# A minibinder against a DeoR family transcriptional regulator

The binder covers a broad surface on a DeoR family transcriptional regulator from Gammaproteobacteria, possibly a single domain of the protein. Its helices lie across the target's β-strands, one of its own strands pairs with an exposed strand edge, and its tail reaches a neighbouring target helix. No affinities have been measured here: structures and binding outcomes alike are predictions.

Target sequence: MTRQCIQQVHFSKAFIGIDGWQPETGFTGRDMMRTDVVNAVLEKECEAIVLTDSSKFGAVHSYSIGPVERFNRVITDSKIRASDLMYLEHSKLTVHVVDI

Starting binder: NSSASSRNFTQSREGVEKIKKELEKQAKESKDKEEAKKAREAAENLAELLKYFKKNGRESFNPAVLVKKDDPGDFLDLAADQ

Co-folded model of the target and the binder:
Amino acid sequence: MTRQCIQQVHFSKAFIGIDGWQPETGFTGRDMMRTDVVNAVLEKECEAIVLTDSSKFGAVHSYSIGPVERFNRVITDSKIRASDLMYLEHSKLTVHVVDI
Amino acid sequence: NSSASSRNFTQSREGVEKIKKELEKQAKESKDKEEAKKAREAAENLAELLKYFKKNGRESFNPAVLVKKDDPGDFLDLAADQ
């Protein structure tokens, strides 16, 4: 889906997968085309929800997703590194940590 | 924690079901009204995603850029085109 096509779609919520997270880089993606789609979605007025397993925290990939403040919620599991959880909890994001 | 190591559990129907159930438990057990509301909302969002997985017969989506449309369980996968 091109950025132009995305501008024609109306939606209230987006579930977004990420490939990496570090405080210095924010969220990152490993695929340029998908990351471009993500960033186009983030330009729209919608609730942006990250749904990811905790293994992505601490990884860094080539393409920036963001900024982190644009997102509304993060849902991840209890294996998230304490430092990453602390960073997210000090942001405006709603952070859900589940033990599964 | 069964541990296993499923790196894709948040992208599978079974994994999302487990997450939803845990959020429902958090909402029920929370003594903070606002935290309970947030957990309940998250569980409801996942319920919609689970309807989508079931309607489309898909167990895993990669990449996951799913935008919610108006009808129950109605999503568009923006990363699946071409």

Each mutant is built on, and compared with, the best design so far, called the reference. Substitutions always refer to the binder.

## Helix 2 and the target's C-terminal strand

Q26R, in helix 2, is predicted to be neutral. Arginine makes the same hydrogen bond to the backbone of target V97 as glutamine, so either donor seems to serve. The starting design remains the reference.

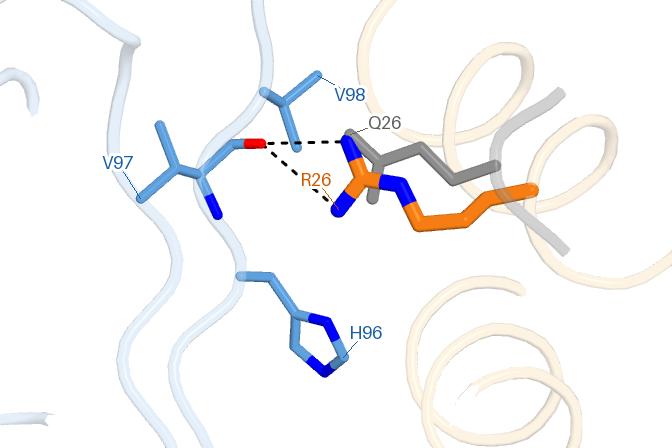
Q26R beside target H96, V97 and V98, with the old side chain gray, the new one orange and target residues blue. Dashes in these pictures mark polar contacts in a single prediction; some don't hold up in repeat predictions, and the text doesn't count them.

The combination F9H, L23K, F75L and D81M is predicted to be strongly deleterious. In helix 2, L23 rests against target H96 and V98, whereas lysine finds no steady partner. Binder position 75, in strand 2, loses target F15, position 9 loses its faint contact with target I100, and loop position 81 stays unengaged. The pose shifts, plausibly through lost hydrophobic packing, though no single substitution can be blamed.

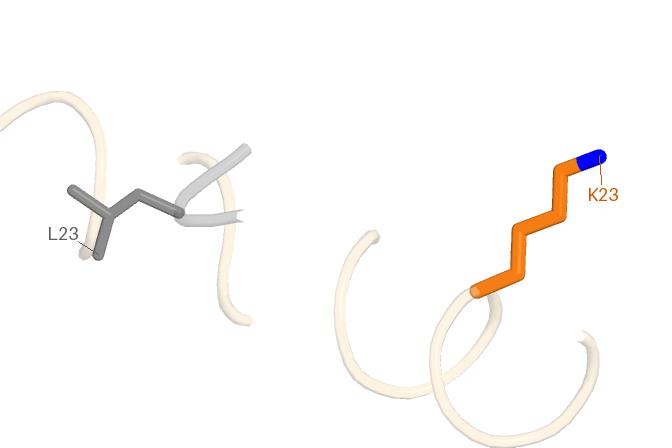
L23K, with the old binder laid onto the new pose and no target residue near enough to draw.

## The loop after helix 1

With T10F, the binder is predicted to bind more tightly. The loop threonine touches target L51, T52 and D53 and hydrogen-bonds to the D53 backbone. Phenylalanine gives up that bond but keeps those neighbours and reaches target I75, T76, D77, V98 and I100. The ring probably buries surface that threonine is too short to cover. This mutant becomes the reference.

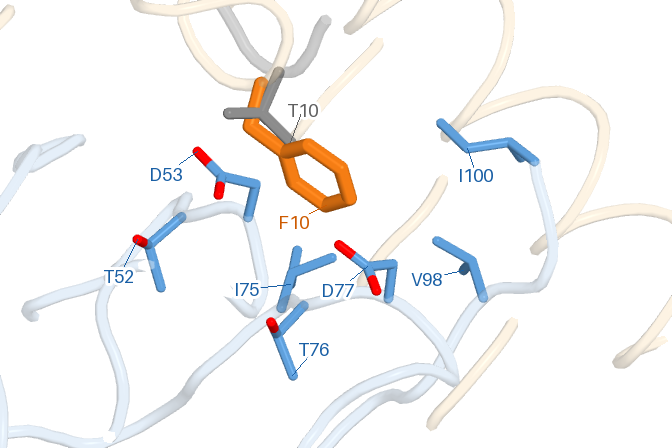
T10F among target T52, D53, I75, T76, D77, V98 and I100.

Together, F10A, P63L, K68Q and L78K are predicted to be neutral. Alanine retains only target T52 and D53, while binder positions 68, in strand 1, and 78, in the tail, lose hydrophobic contacts. However, loop residue L63 adds target V37, and binder N8, F9 and N62 gain hydrogen bonds to target K56, D53 and R34, respectively. These gains may offset the missing ring. The reference keeps F10.

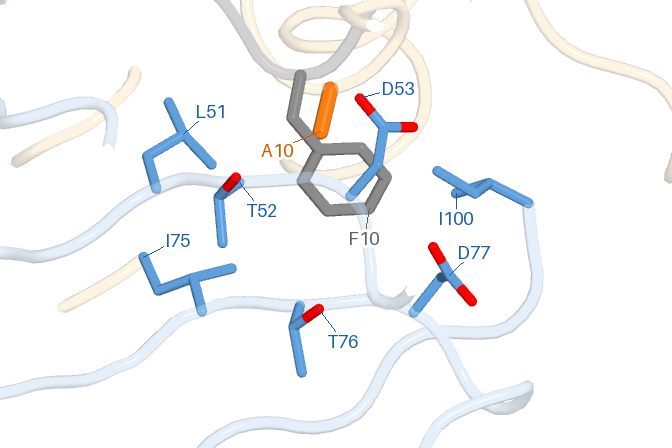
F10A with target L51, T52, D53, I75, T76, D77 and I100.

## Around target R73 and R34

The predicted effect of E41Q, in helix 3, is neutral. A salt bridge to target R73 becomes a hydrogen bond, suggesting that an uncharged polar partner suffices. The substitution is not kept.

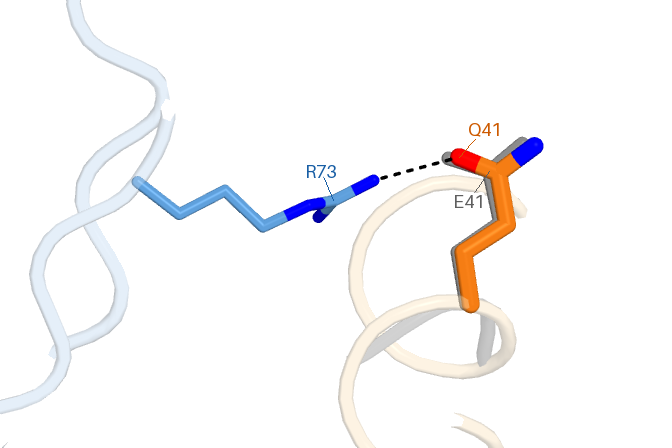
E41Q next to target R73.

P63D, in the loop before strand 1, is also predicted to be neutral. Aspartate preserves the backbone hydrogen bond to target G17 and forms a salt bridge with target R34, but loses proline's contact with target V38. The exchange appears even, and the reference stands.

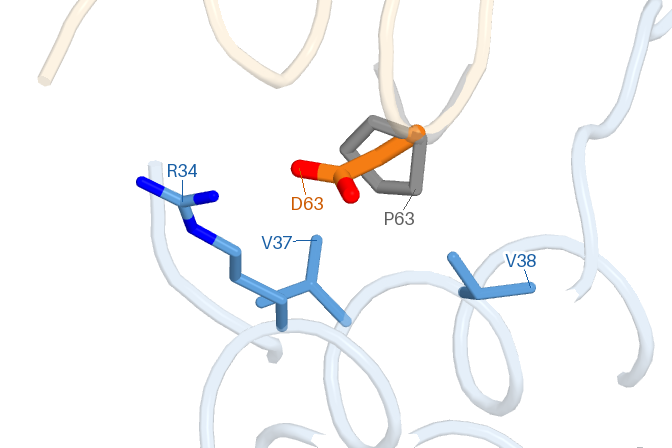
P63D near target R34, V37 and V38.

## The paired strand and its surroundings

A mutant carrying A39S, L49Q, L66Y and Q82L is predicted to bind far more weakly. In helix 3, glutamine loses the contact of L49 with target F15. In strand 1, L66 nestles against target F11, A14 and V41; tyrosine instead makes a backbone bond to target F15, and the pose shifts. The ring may not fit leucine's site. New contacts from binder S39 to target R73, and from terminal L82 to target M33, R34 and V37, evidently do not compensate.

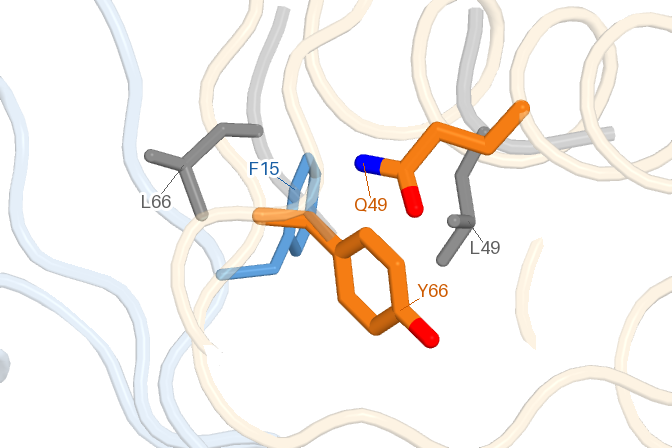
L66Y and L49Q with target F15, the old binder laid onto the new pose.

The loop substitutions N62A, P63T, D71N and A79F are together predicted to be beneficial. Unlike alanine, F79 engages target R34 and V37, where a ring can cover both the valine and the aliphatic stem of arginine. Binder T63 keeps the backbone bond to target G17 but sheds proline's packing, while positions 62 and 71 still make little or no contact. F79 is a plausible source of the gain, although it is not tested alone. All four enter the reference.

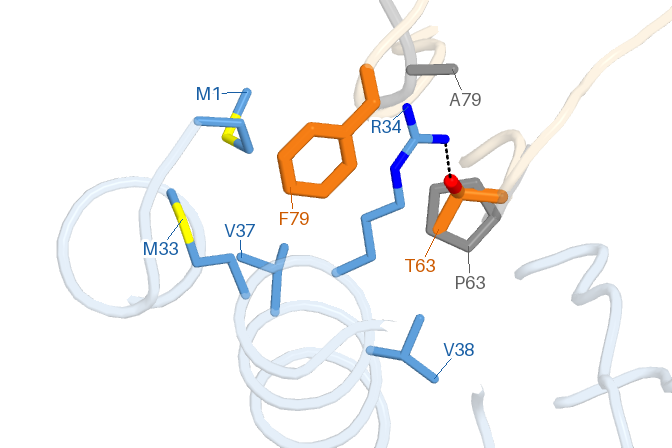
P63T and A79F with target M1, M33, R34, V37 and V38.

R7M, Q11D, L49A and V65D give a mutant predicted to bind much more weakly. Binder positions 7 and 11, in and just after helix 1, have little contact to lose. A49 still touches target F15, and D65 keeps its backbone bond to that residue. These contacts explain little, but alanine offers less hydrophobic surface, and aspartate is a poor strand former.

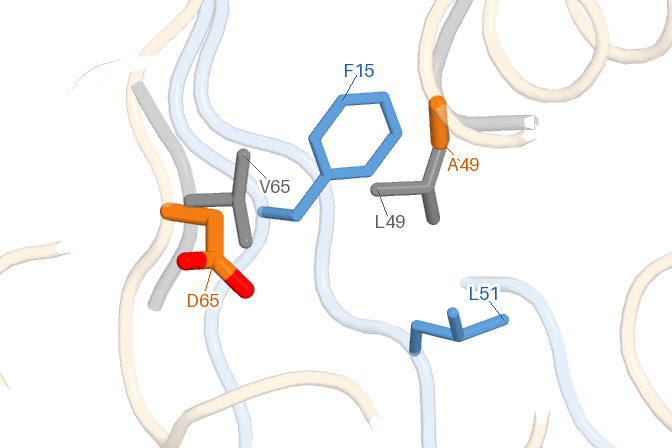
V65D and L49A near target F15 and L51.

On its own, V67M in strand 1 is predicted to be deleterious. Valine makes backbone hydrogen bonds with target S12 and K13; methionine loses them and touches target V9 instead. The bond to target G17 passes from binder T63 to A62, suggesting that the strand slips by one residue. A β-branched side chain may hold this pairing better.

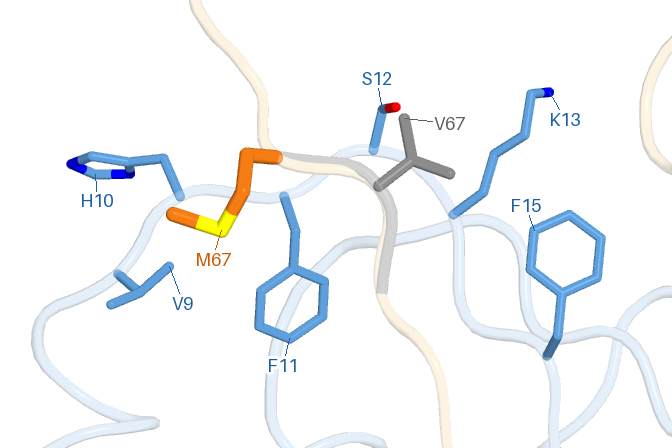
V67M alongside target V9, H10, F11, S12, K13 and F15.

## Helix 3 across the sheet

A42D, in helix 3, is predicted to weaken binding. Alanine simply rests against target H96, while aspartate adds a hydrogen bond to it, a salt bridge to target R73 and contact with target I75. Binder N45, meanwhile, loses its hydrogen bond to target E47. Stripping water from a carboxylate in this close-packed spot may cost more than the new bonds return.

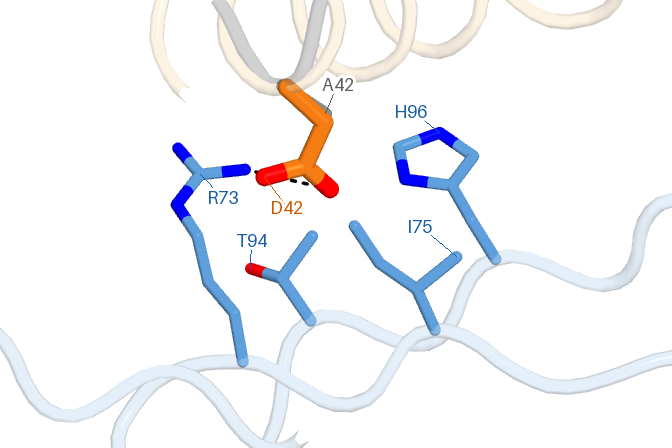
A42D among target R73, I75, T94 and H96.

Combining L46Y, L49K, V67L and F79N is predicted to be highly deleterious. In helix 3, Y46 keeps target L51 but loses I75, and K49 only grazes target F15. In the tail, N79 lets go of target R34 and V37. Binder L67 preserves the strand pairing, so hydrophobic contact lost at the other sites is the likelier cause.

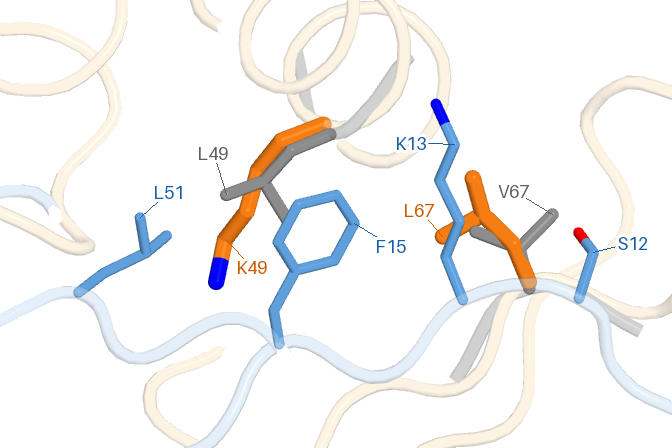
V67L and L49K with target S12, K13, F15 and L51.

## The tail, strands and flanking loops

The set L23M, T63S, K68Y and F79R is predicted to bind more weakly. Binder M23 retains target H96 and V98, S63 retains the backbone bond to target G17, and Y68 gains target V9 and F11. Arginine at position 79, however, loses the ring's contacts with target R34 and V37, and binder L76 and L78 release target M1. A loosened tail may account for the result.

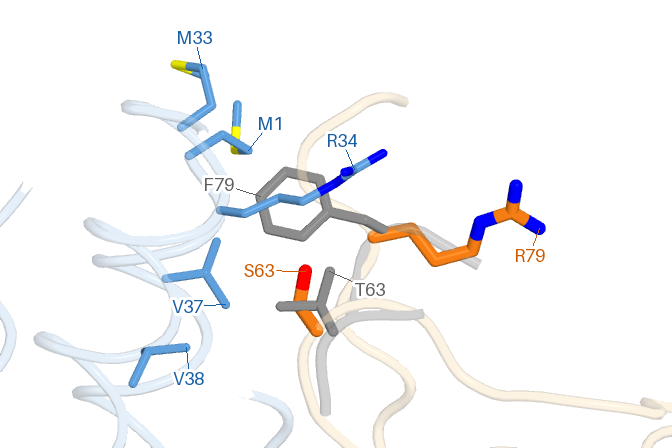
T63S and F79R with target M1, M33, R34, V37 and V38.

L76I, in strand 2, is predicted to be neutral. Isoleucine keeps target M1 and adds V9, so either aliphatic isomer seems acceptable. The reference is unchanged.

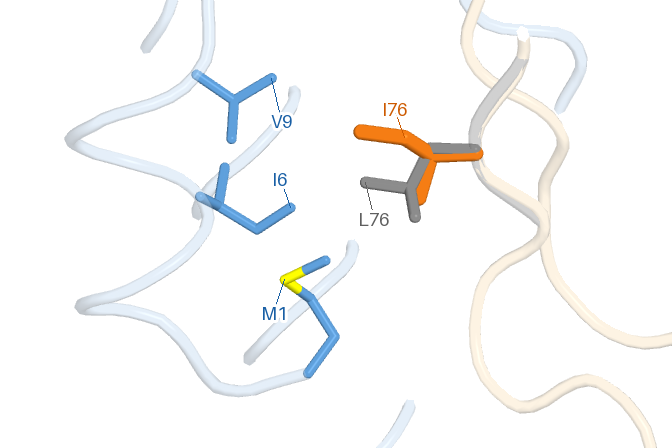
L76I beside target M1, I6 and V9.

Taken together, I19L, K38R, V65T and V67L are predicted to be deleterious. These conservative substitutions preserve their contacts: binder L19 in helix 2 even adds target I75, R38 in helix 3 stays beside target R73 and T94, and strand 1 remains paired. Elsewhere, binder F10 loses target V98, and binder E48 loses its salt bridge to target K13. The cost may be indirect, and its source is unresolved.

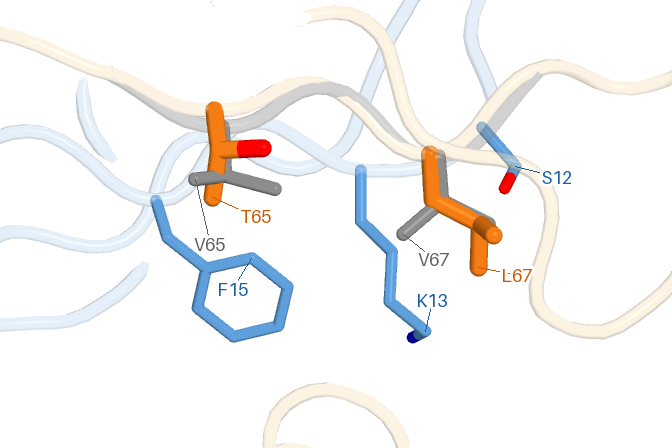
V67L and V65T along target S12, K13 and F15.

With Q11Y, L49Y, F79I and Q82E, binding is predicted to be far weaker. Loop residue Y11 gains hydrogen bonds to target T52, D53 and K56, and Y49 reaches target L51 as well as F15. But I79 makes no steady contact, terminal E82 still only brushes target R34, and binder F10 and N45 lose contacts. Those losses apparently outweigh the gains.

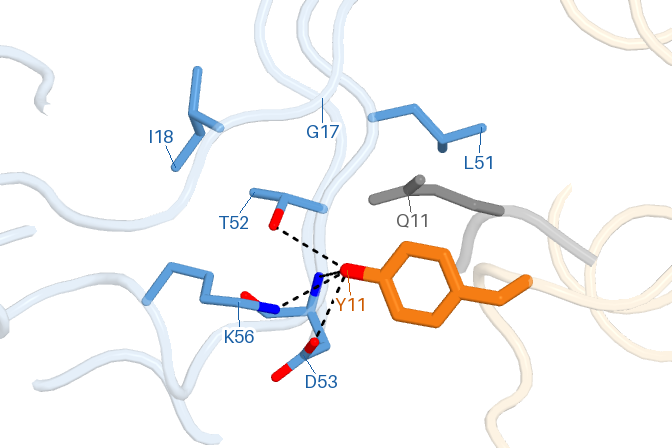
Q11Y with target G17, I18, L51, T52, D53 and K56.

## The interface as a whole

The best design carries T10F, N62A, P63T, D71N and A79F. It is predicted to bind more tightly than the starting design, with a confidently modelled interface.

Final binder: NSSASSRNFFQSREGVEKIKKELEKQAKESKDKEEAKKAREAAENLAELLKYFKKNGRESFATAVLVKKDNPGDFLDLFADQ

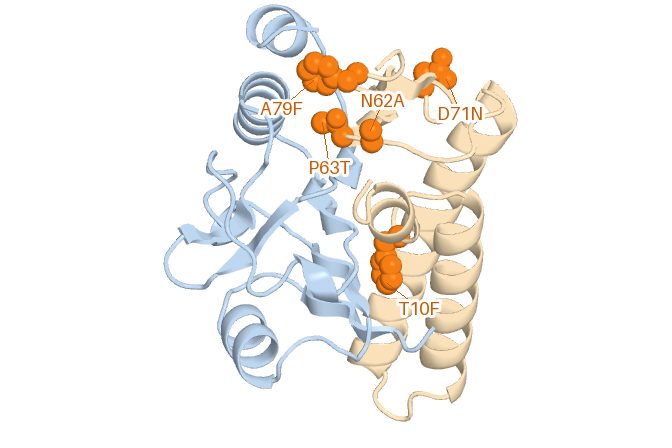
The final complex, with the target pale blue, the binder pale orange and side chains that differ from the start as orange spheres.

The predictions favor hydrophobic coverage around an intact strand pairing. Phenylalanine at binder position 10, spanning the target from L51 to I100, is the one gain isolated by a single substitution, although other changes can apparently compensate for its removal. Valine at binder position 67 suits the pairing with target S12 and K13.

Grouped substitutions give less direct support for binder F79 against target R34 and V37, L66 against target F11, A14 and V41, and leucines at 23, 46 and 49 over the sheet. Every mutant replacing L49 is predicted to bind far more weakly, though each carries other changes.

Binder positions 26 and 41 accept alternative polar groups, 63 tolerates varied side chains while its backbone bonds to target G17, and 76 takes leucine or isoleucine. The predictions argue against aspartate in place of the small A42, methionine at 67, and polar replacements for the hydrophobic residues over the sheet. An added hydrogen bond or salt bridge is not, by itself, a sign of tighter predicted binding.